Engineer: The surface in question is a patch of helices, strands and loops on endoribonuclease YbeY from Brucella abortus, where aromatic and aliphatic side chains lie among acidic ones. The binder is a nanobody of 122 residues.

The target sequence is: MSDNAIHIDIMIEAGNWPDEASLESLVSKSVAAAWNNLGLKSATSELSVVFTDDASIQLLNGEWRGKDKPTNVLSFPAFPVKAGSQPGPMLGDIVIARETVEREAKEEGKPIENHLSHLVVHGFLHLLGYDHETDEEAEVMEAREREILHALAIPDPYAVSDEDINND

The starting design is: EVQVVESGGGLVQPGGSLRLSCAASGFTLGSIVVRLGWYRQAPGNQHERVAIIFRTGFTTYPDSVKGRFTISRDNAKNTGYLQMNSLKSEDTAVYYCATGLRRSDGRPDPYWGQGTQVTVSS

Predicted structure:
Amino acid sequence: MSDNAIHIDIMIEAGNWPDEASLESLVSKSVAAAWNNLGLKSATSELSVVFTDDASIQLLNGEWRGKDKPTNVLSFPAFPVKAGSQPGPMLGDIVIARETVEREAKEEGKPIENHLSHLVVHGFLHLLGYDHETDEEAEVMEAREREILHALAIPDPYAVSDEDINND
Amino acid sequence: EVQVVESGGGLVQPGGSLRLSCAASGFTLGSIVVRLGWYRQAPGNQHERVAIIFRTGFTTYPDSVKGRFTISRDNAKNTGYLQMNSLKSEDTAVYYCATGLRRSDGRPDPYWGQGTQVTVSS
Repeated sequence: MSDNAIHIDIMIEAGNWPDEASLESLVSKSVAAAWNNLGLKSATSELSVVFTDDASIQLLNGEWRGKDKPTNVLSFPAFPVKAGSQPGPMLGDIVIARETVEREAKEEGKPIENHLSHLVVHGFLHLLGYDHETDEEAEVMEAREREILHALAIPDPYAVSDEDINND
Repeated sequence: EVQVVESGGGLVQPGGSLRLSCAASGFTLGSIVVRLGWYRQAPGNQHERVAIIFRTGFTTYPDSVKGRFTISRDNAKNTGYLQMNSLKSEDTAVYYCATGLRRSDGRPDPYWGQGTQVTVSS
């Protein structure tokens, strides 16, 4: 069985989300894949994922990042953590906005569940101290995301489309 | 200086109640804090989340305390609270409150108080 003991609280705050059980299943699979990829040790860790709407996340985005607009996902680490370090008992919170996730999945032509799984993985890596402020950081974080999503059988979200190259 | 101070702990019998306070100074809970959280640590254990209240008023609890504990805040008093009812011996721990303070670059900087001891003993 798994070498981790992750306890995940799922909260539907706002937005037209599927039921809590469906979200719990998706989040649990995504976090487990990330946990295993990062080689995290058996320890009791906890996080929450808040499913909300654009209006609610916009308030948080304004407060935390100074940007008065919606975004797809925000992460709120409970403790300072550097990438590569082992997690503590409380990782923090991930907040995801329904309308933005729907719009992005439609625009990119991907199943919403795949996009949501990617955003959960992305938010989880942020809770562990990964970032993308520099090109080097972005390359490391994106490489981890590709590996984790591959284990979930989700196509590389950063791939250049080879179909467009041959579309004459 | 920027700090939070917990108070209201003590010795209580099983089934009893306590109300913990988290007094903030040097900053305003209602204006820059994304969330206020209560956490606890029993001897030999890691920290456990007990309750979170977000800036929007949304609250979360783990199953172990859901229905028994209530987090709130009073922005006029710049104080957060944890109402603890139907206490069990398993609730014995040092309780901490923590906030995500807004940094100048927009990132949170979690801040922990010194804690208040809660002992539930028959």

Analyst: Every structure and binding change here is a computer prediction, with nothing measured. Numbering runs sequentially along each chain and follows no antibody scheme.

Engineer: Each round mutates the binder, working from the best design so far. Any binding penalty from P108->L, in CDR3?

Analyst: None predicted, and no bonus either. Leucine frees the backbone from proline's ring, but neither the start nor this variant has a reliable placement on the target. The start stays.

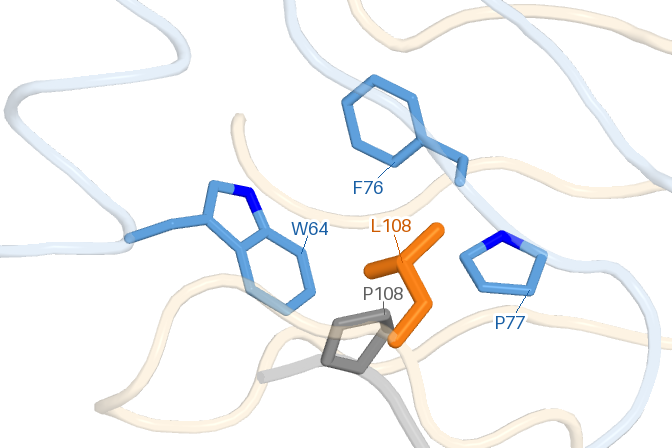
P108->L is shown with target W64, F76 and P77, the old side chain in gray, the new in orange and the target's residues in blue. In every panel, a dashed line is a polar contact in that particular model; the discussion ignores those that don't recur across predictions.

Engineer: Is it true that V34->Y in CDR1, with R55->N and F58->H in CDR2, would leave binding unaffected?

Analyst: Yes, the prediction is just as poor. Adding a ring to one loop and removing a charge from the other yields no settled interface, so the set is dropped.

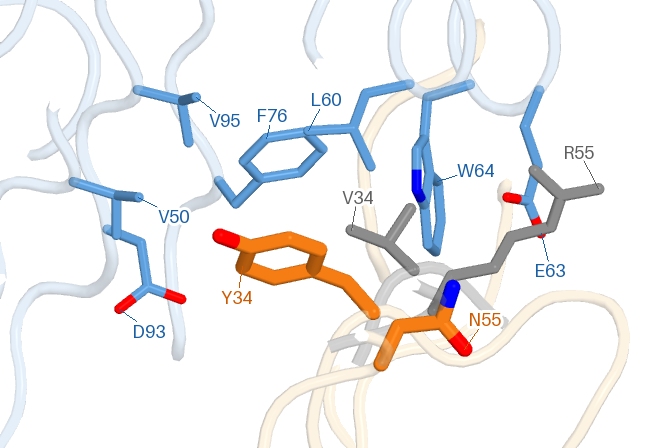
V34->Y and R55->N are shown with target residues including L60, E63, W64 and F76.

Engineer: Does G100->A, in CDR3, reduce affinity?

Analyst: No, predicted affinity stays as it is. Alanine adds a methyl and restricts the backbone, but the docking remains uncertain. Glycine stays.

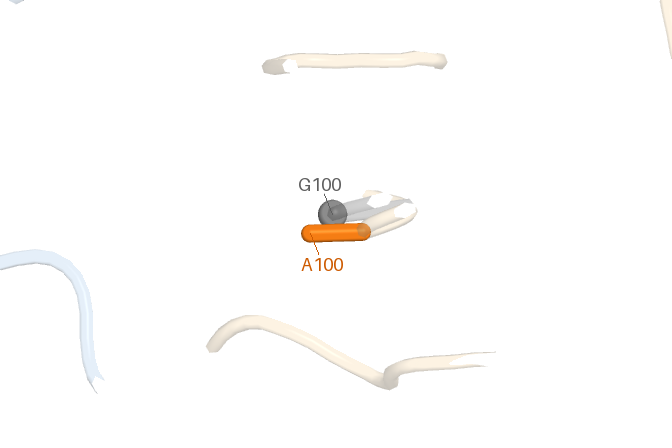
G100->A is shown, with no target residue near enough to draw.

Engineer: How would you categorise P108->H: enhancing, reducing or neutral?

Analyst: Affinity-neutral, as modelled. A polar aromatic ring here does not anchor the binder by itself, and the start is retained.

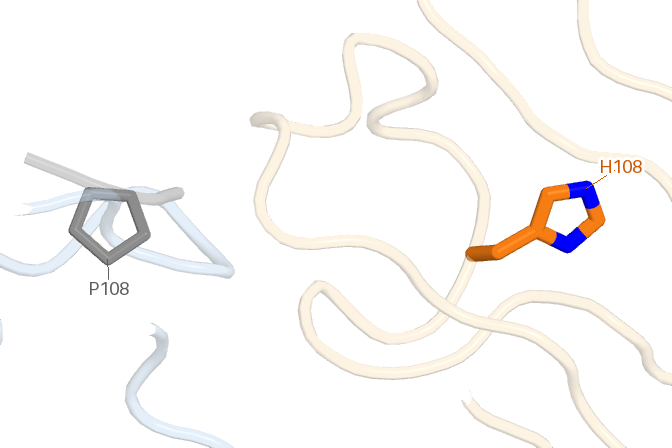
P108->H is shown with the old binder overlaid on the new pose and no target residue within drawing range.

Engineer: Any penalty from V34->W and R35->A in CDR1, plus T60->M in CDR2?

Analyst: None computed, nor any gain. All three make the loops more hydrophobic without defining a binding position, and none is kept.

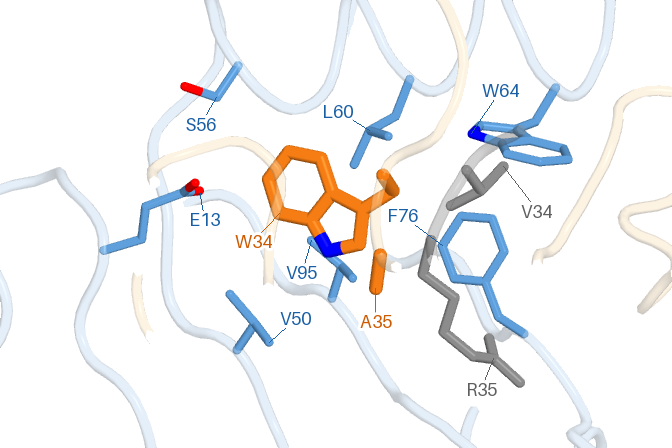
V34->W and R35->A are shown with target residues including V50, L60, W64 and F76.

Engineer: Would R35->W, with P108->V and P110->W in CDR3, leave binding unaffected?

Analyst: Essentially, yes, in the prediction. Two tryptophans offer plenty of surface to bury, yet no dependable contacts emerge. The start stands.

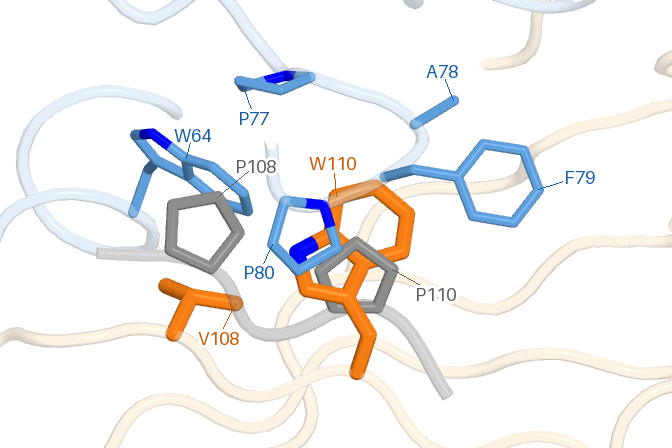
P110->W and P108->V are shown with target W64 and P77 through P80.

Engineer: Do T28->S in CDR1, R35->Q and P110->Y together reduce affinity?

Analyst: No, it is expected to stay equally weak. Losing a methyl and a charge while gaining a ring leaves the placement unresolved, so they are set aside.

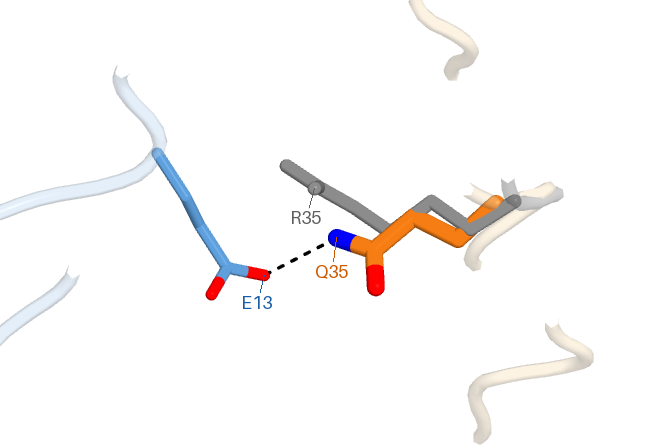
R35->Q is shown with target E13, the old binder overlaid on the new pose.

Engineer: Categorise S31->K, in CDR1, together with R55->K.

Analyst: About neutral for predicted affinity. The pair adds a positive charge, but there is no trustworthy complex in which to find it a partner. The start remains the base.

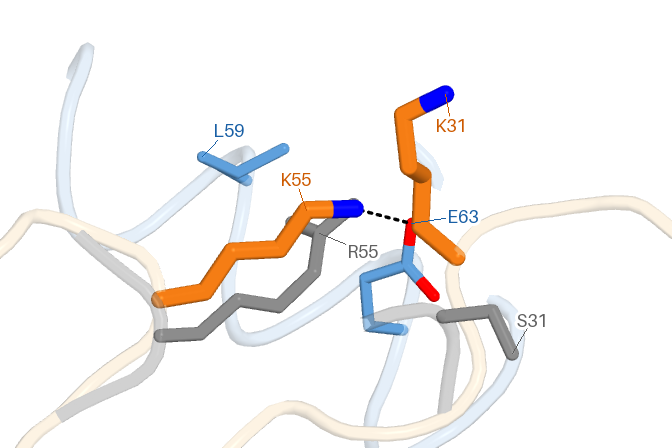
R55->K and S31->K are shown with target L59 and E63.

Engineer: Any penalty from R35->Q alone?

Analyst: No predicted penalty, and no bonus. Glutamine can hydrogen-bond without arginine's charge, but the binder's position is still unclear. Arginine stays.

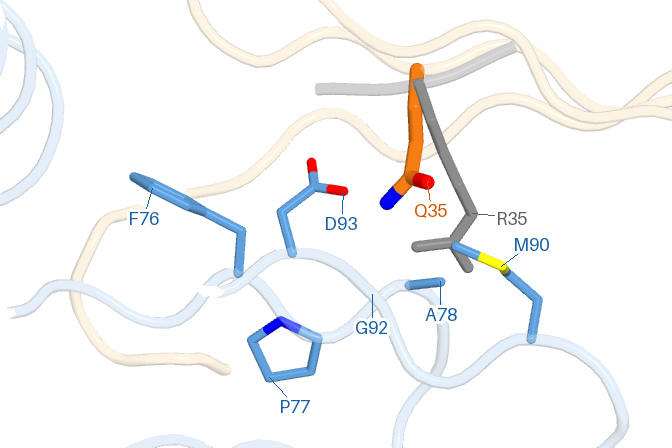
R35->Q is shown with target residues including F76, P77 and D93, the old binder overlaid on the new pose.

Engineer: Is it true that P108->W would leave binding unaffected?

Analyst: Yes, modelled binding is as poor as before. Even the largest ring system gives no firm docking, and it is dropped.

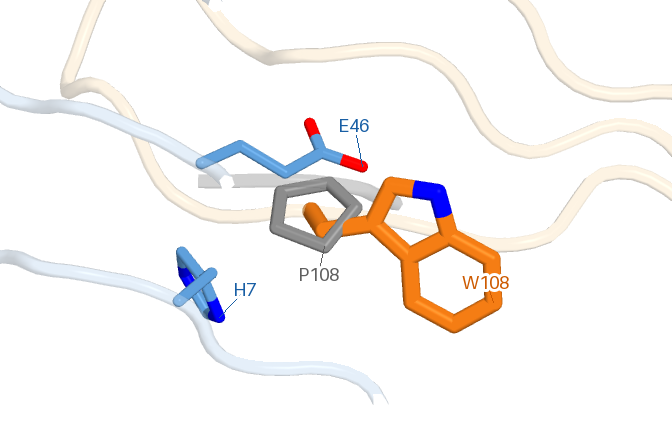
P108->W is shown with target H7 and E46, the old binder overlaid on the new pose.

Engineer: Does P108->Y with P110->M reduce affinity?

Analyst: No, computed affinity is unchanged. Replacing both prolines probably loosens CDR3, but no clear interface follows. Neither is kept.

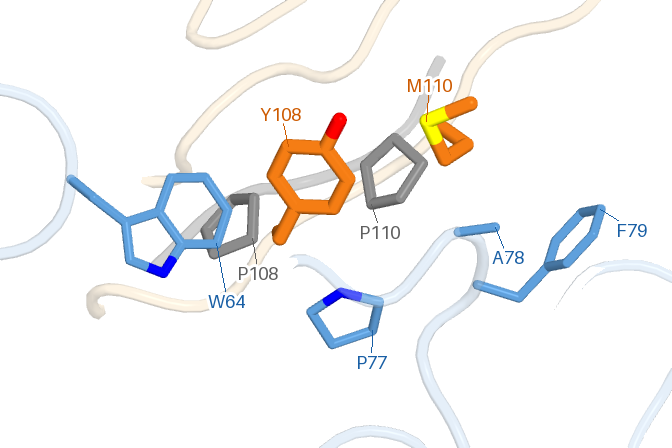
P108->Y and P110->M are shown with target W64, P77, A78 and F79.

Engineer: Categorise P108->F with P110->Y.

Analyst: Affinity-neutral, by prediction. Aromatics at both positions leave the complex undetermined, so the start is still the best design so far.

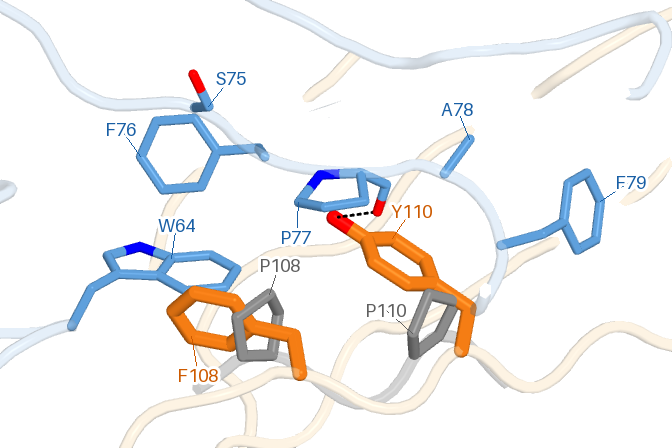
P110->Y and P108->F are shown with target W64 and S75 through F79.

Engineer: Any penalty from F54->Y in CDR2, combined with R55->K and P108->H?

Analyst: None; it's a large predicted bonus, and all three carry forward. The binder now has a defined placement. Its Y54 rests against target V50, L60 and F76 and hydrogen-bonds to D93. Binder H108 meets target F76, while K55 only grazes target L59 and L60.

Tyrosine plausibly suits this spot because its ring covers hydrophobic residues while its hydroxyl, which phenylalanine lacks, reaches a carboxylate. The other two mutations appeared earlier without benefit, but F54->Y is never tested alone, so the credit belongs to the combination.

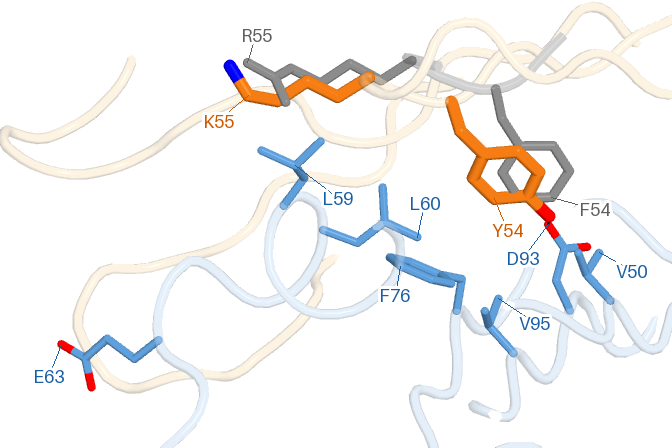
F54->Y and R55->K are shown with target residues including V50, L59, L60, F76 and D93.

Engineer: Would K55->Y, with R107->Y in CDR3, leave binding unaffected?

Analyst: No, predicted binding drops sharply, and both are rejected. Beforehand, K55 brushes the target helix and R107 forms a salt bridge with target E133. Afterwards, the binder has no reliable position. Removing two positive charges may hurt against an acidic surface, or the rings may not fit; the pair cannot tell us which mutation is responsible.

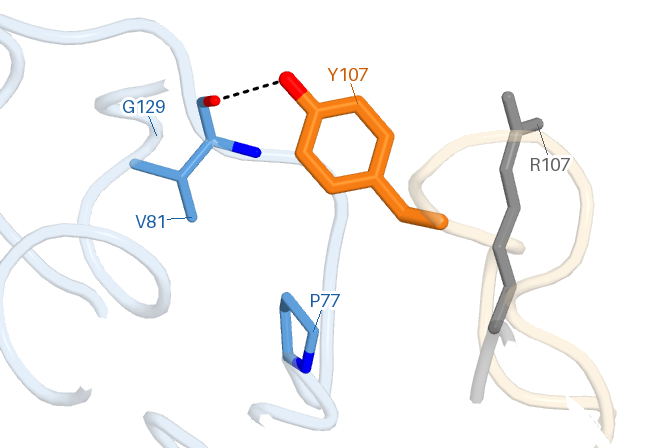
R107->Y is shown with target P77, V81 and G129, the old binder overlaid on the new pose.

Engineer: Does T56->A, in CDR2, reduce affinity?

Analyst: Yes, it greatly reduces predicted affinity. Threonine hydrogen-bonds to target E13 and nestles against target S56, L59 and L60. With alanine, the defined docking is lost. The site probably needs threonine's hydroxyl, its branched shape or both, and T56 stays.

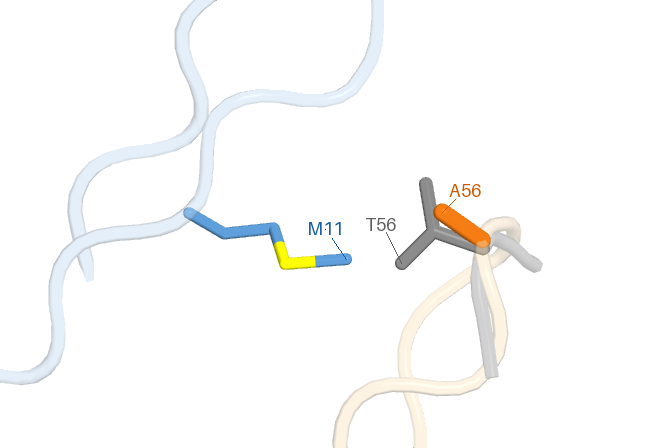
T56->A is shown with target M11, the old binder overlaid on the new pose.

Engineer: Categorise G100->T with P110->Y.

Analyst: Affinity-enhancing in the model, and both are kept. Glycine has no consistent partner, whereas T100 touches target W64. Y110 lies against target A78, F79 and P80, as proline did. The binder also shifts: its V34 and R35 move from target F76 to W64, K55 gains contact with target E63, and Y54 leaves target V50.

Closer packing around W64 may explain the gain, though neither mutation is isolated. P110->Y brought no benefit in earlier combinations, so any contribution probably depends on its surroundings.

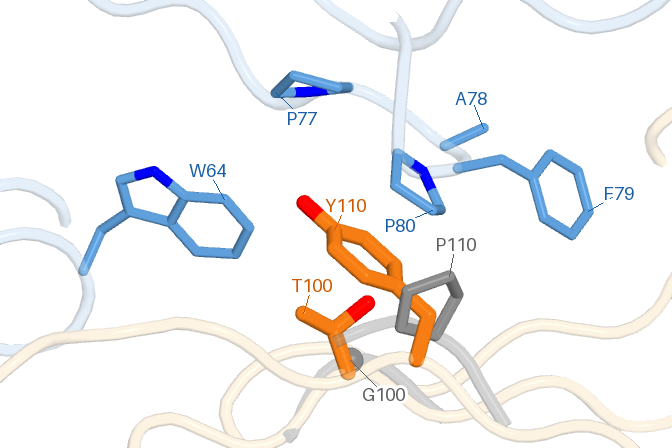
P110->Y and G100->T are shown with target W64 and P77 through P80, the old binder overlaid on the new pose.

Engineer: Any penalty from F58->M, in CDR2?

Analyst: None; it's a predicted bonus, and it is kept. Both side chains touch target V50 and L60, but methionine trades contact with E13 for V95. A flexible chain may fit that aliphatic cluster better than a rigid ring.

Elsewhere, binder R35 exchanges a salt bridge with target D93 for hydrogen bonds to the backbone of F76 and P77. Binder R49 gains packing against target E46, and binder T60 loses contact with target M11, so the benefit may not be wholly local.

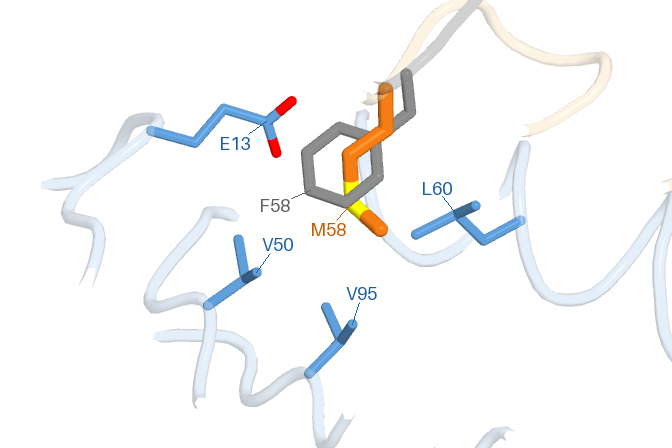
F58->M is shown with target E13, V50, L60 and V95.

Engineer: Which design ranks highest overall?

Analyst: The one carrying F54->Y, R55->K, F58->M, G100->T, P108->H and P110->Y. Its predicted binding is far better than the start's, and its interface is modelled with confidence.

Its sequence is: EVQVVESGGGLVQPGGSLRLSCAASGFTLGSIVVRLGWYRQAPGNQHERVAIIYKTGMTTYPDSVKGRFTISRDNAKNTGYLQMNSLKSEDTAVYYCATTLRRSDGRHDYYWGQGTQVTVSS

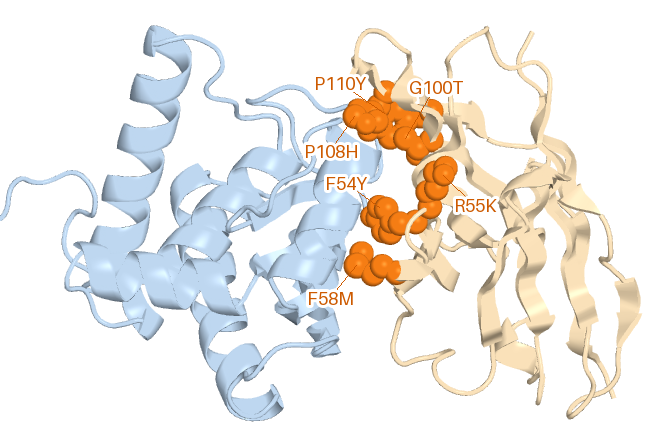
The whole final complex is shown, target in pale blue and binder in pale orange, with side chains that differ from the start as orange spheres.

Engineer: So what does this target want from a binder?

Analyst: The predictions favor surrounding target W64, here with binder V34, R35, Y54, T100 and H108. In CDR2, they favor a hydroxyl-bearing aromatic at 54 to reach target D93, a small branched polar residue at 56 against the helix, and a flexible hydrophobic chain at 58 for target V50, L60 and V95. Binder aromatics cover the loops, with Y110 and framework W112 on target F79, and framework Y39 and H47 on target M90.

Positive side chains complement the acidic residues: binder K55 pairs with target E63, and R49 with target D9 and E46. Binder D63 also lies near target D9, a possible repulsion that remains untested.

The predictions argue against trimming binder T56 to alanine or replacing K55 and R107 together with tyrosines. They also suggest that hydrophobic bulk alone is not enough, since adding it to the starting loops brings no gain.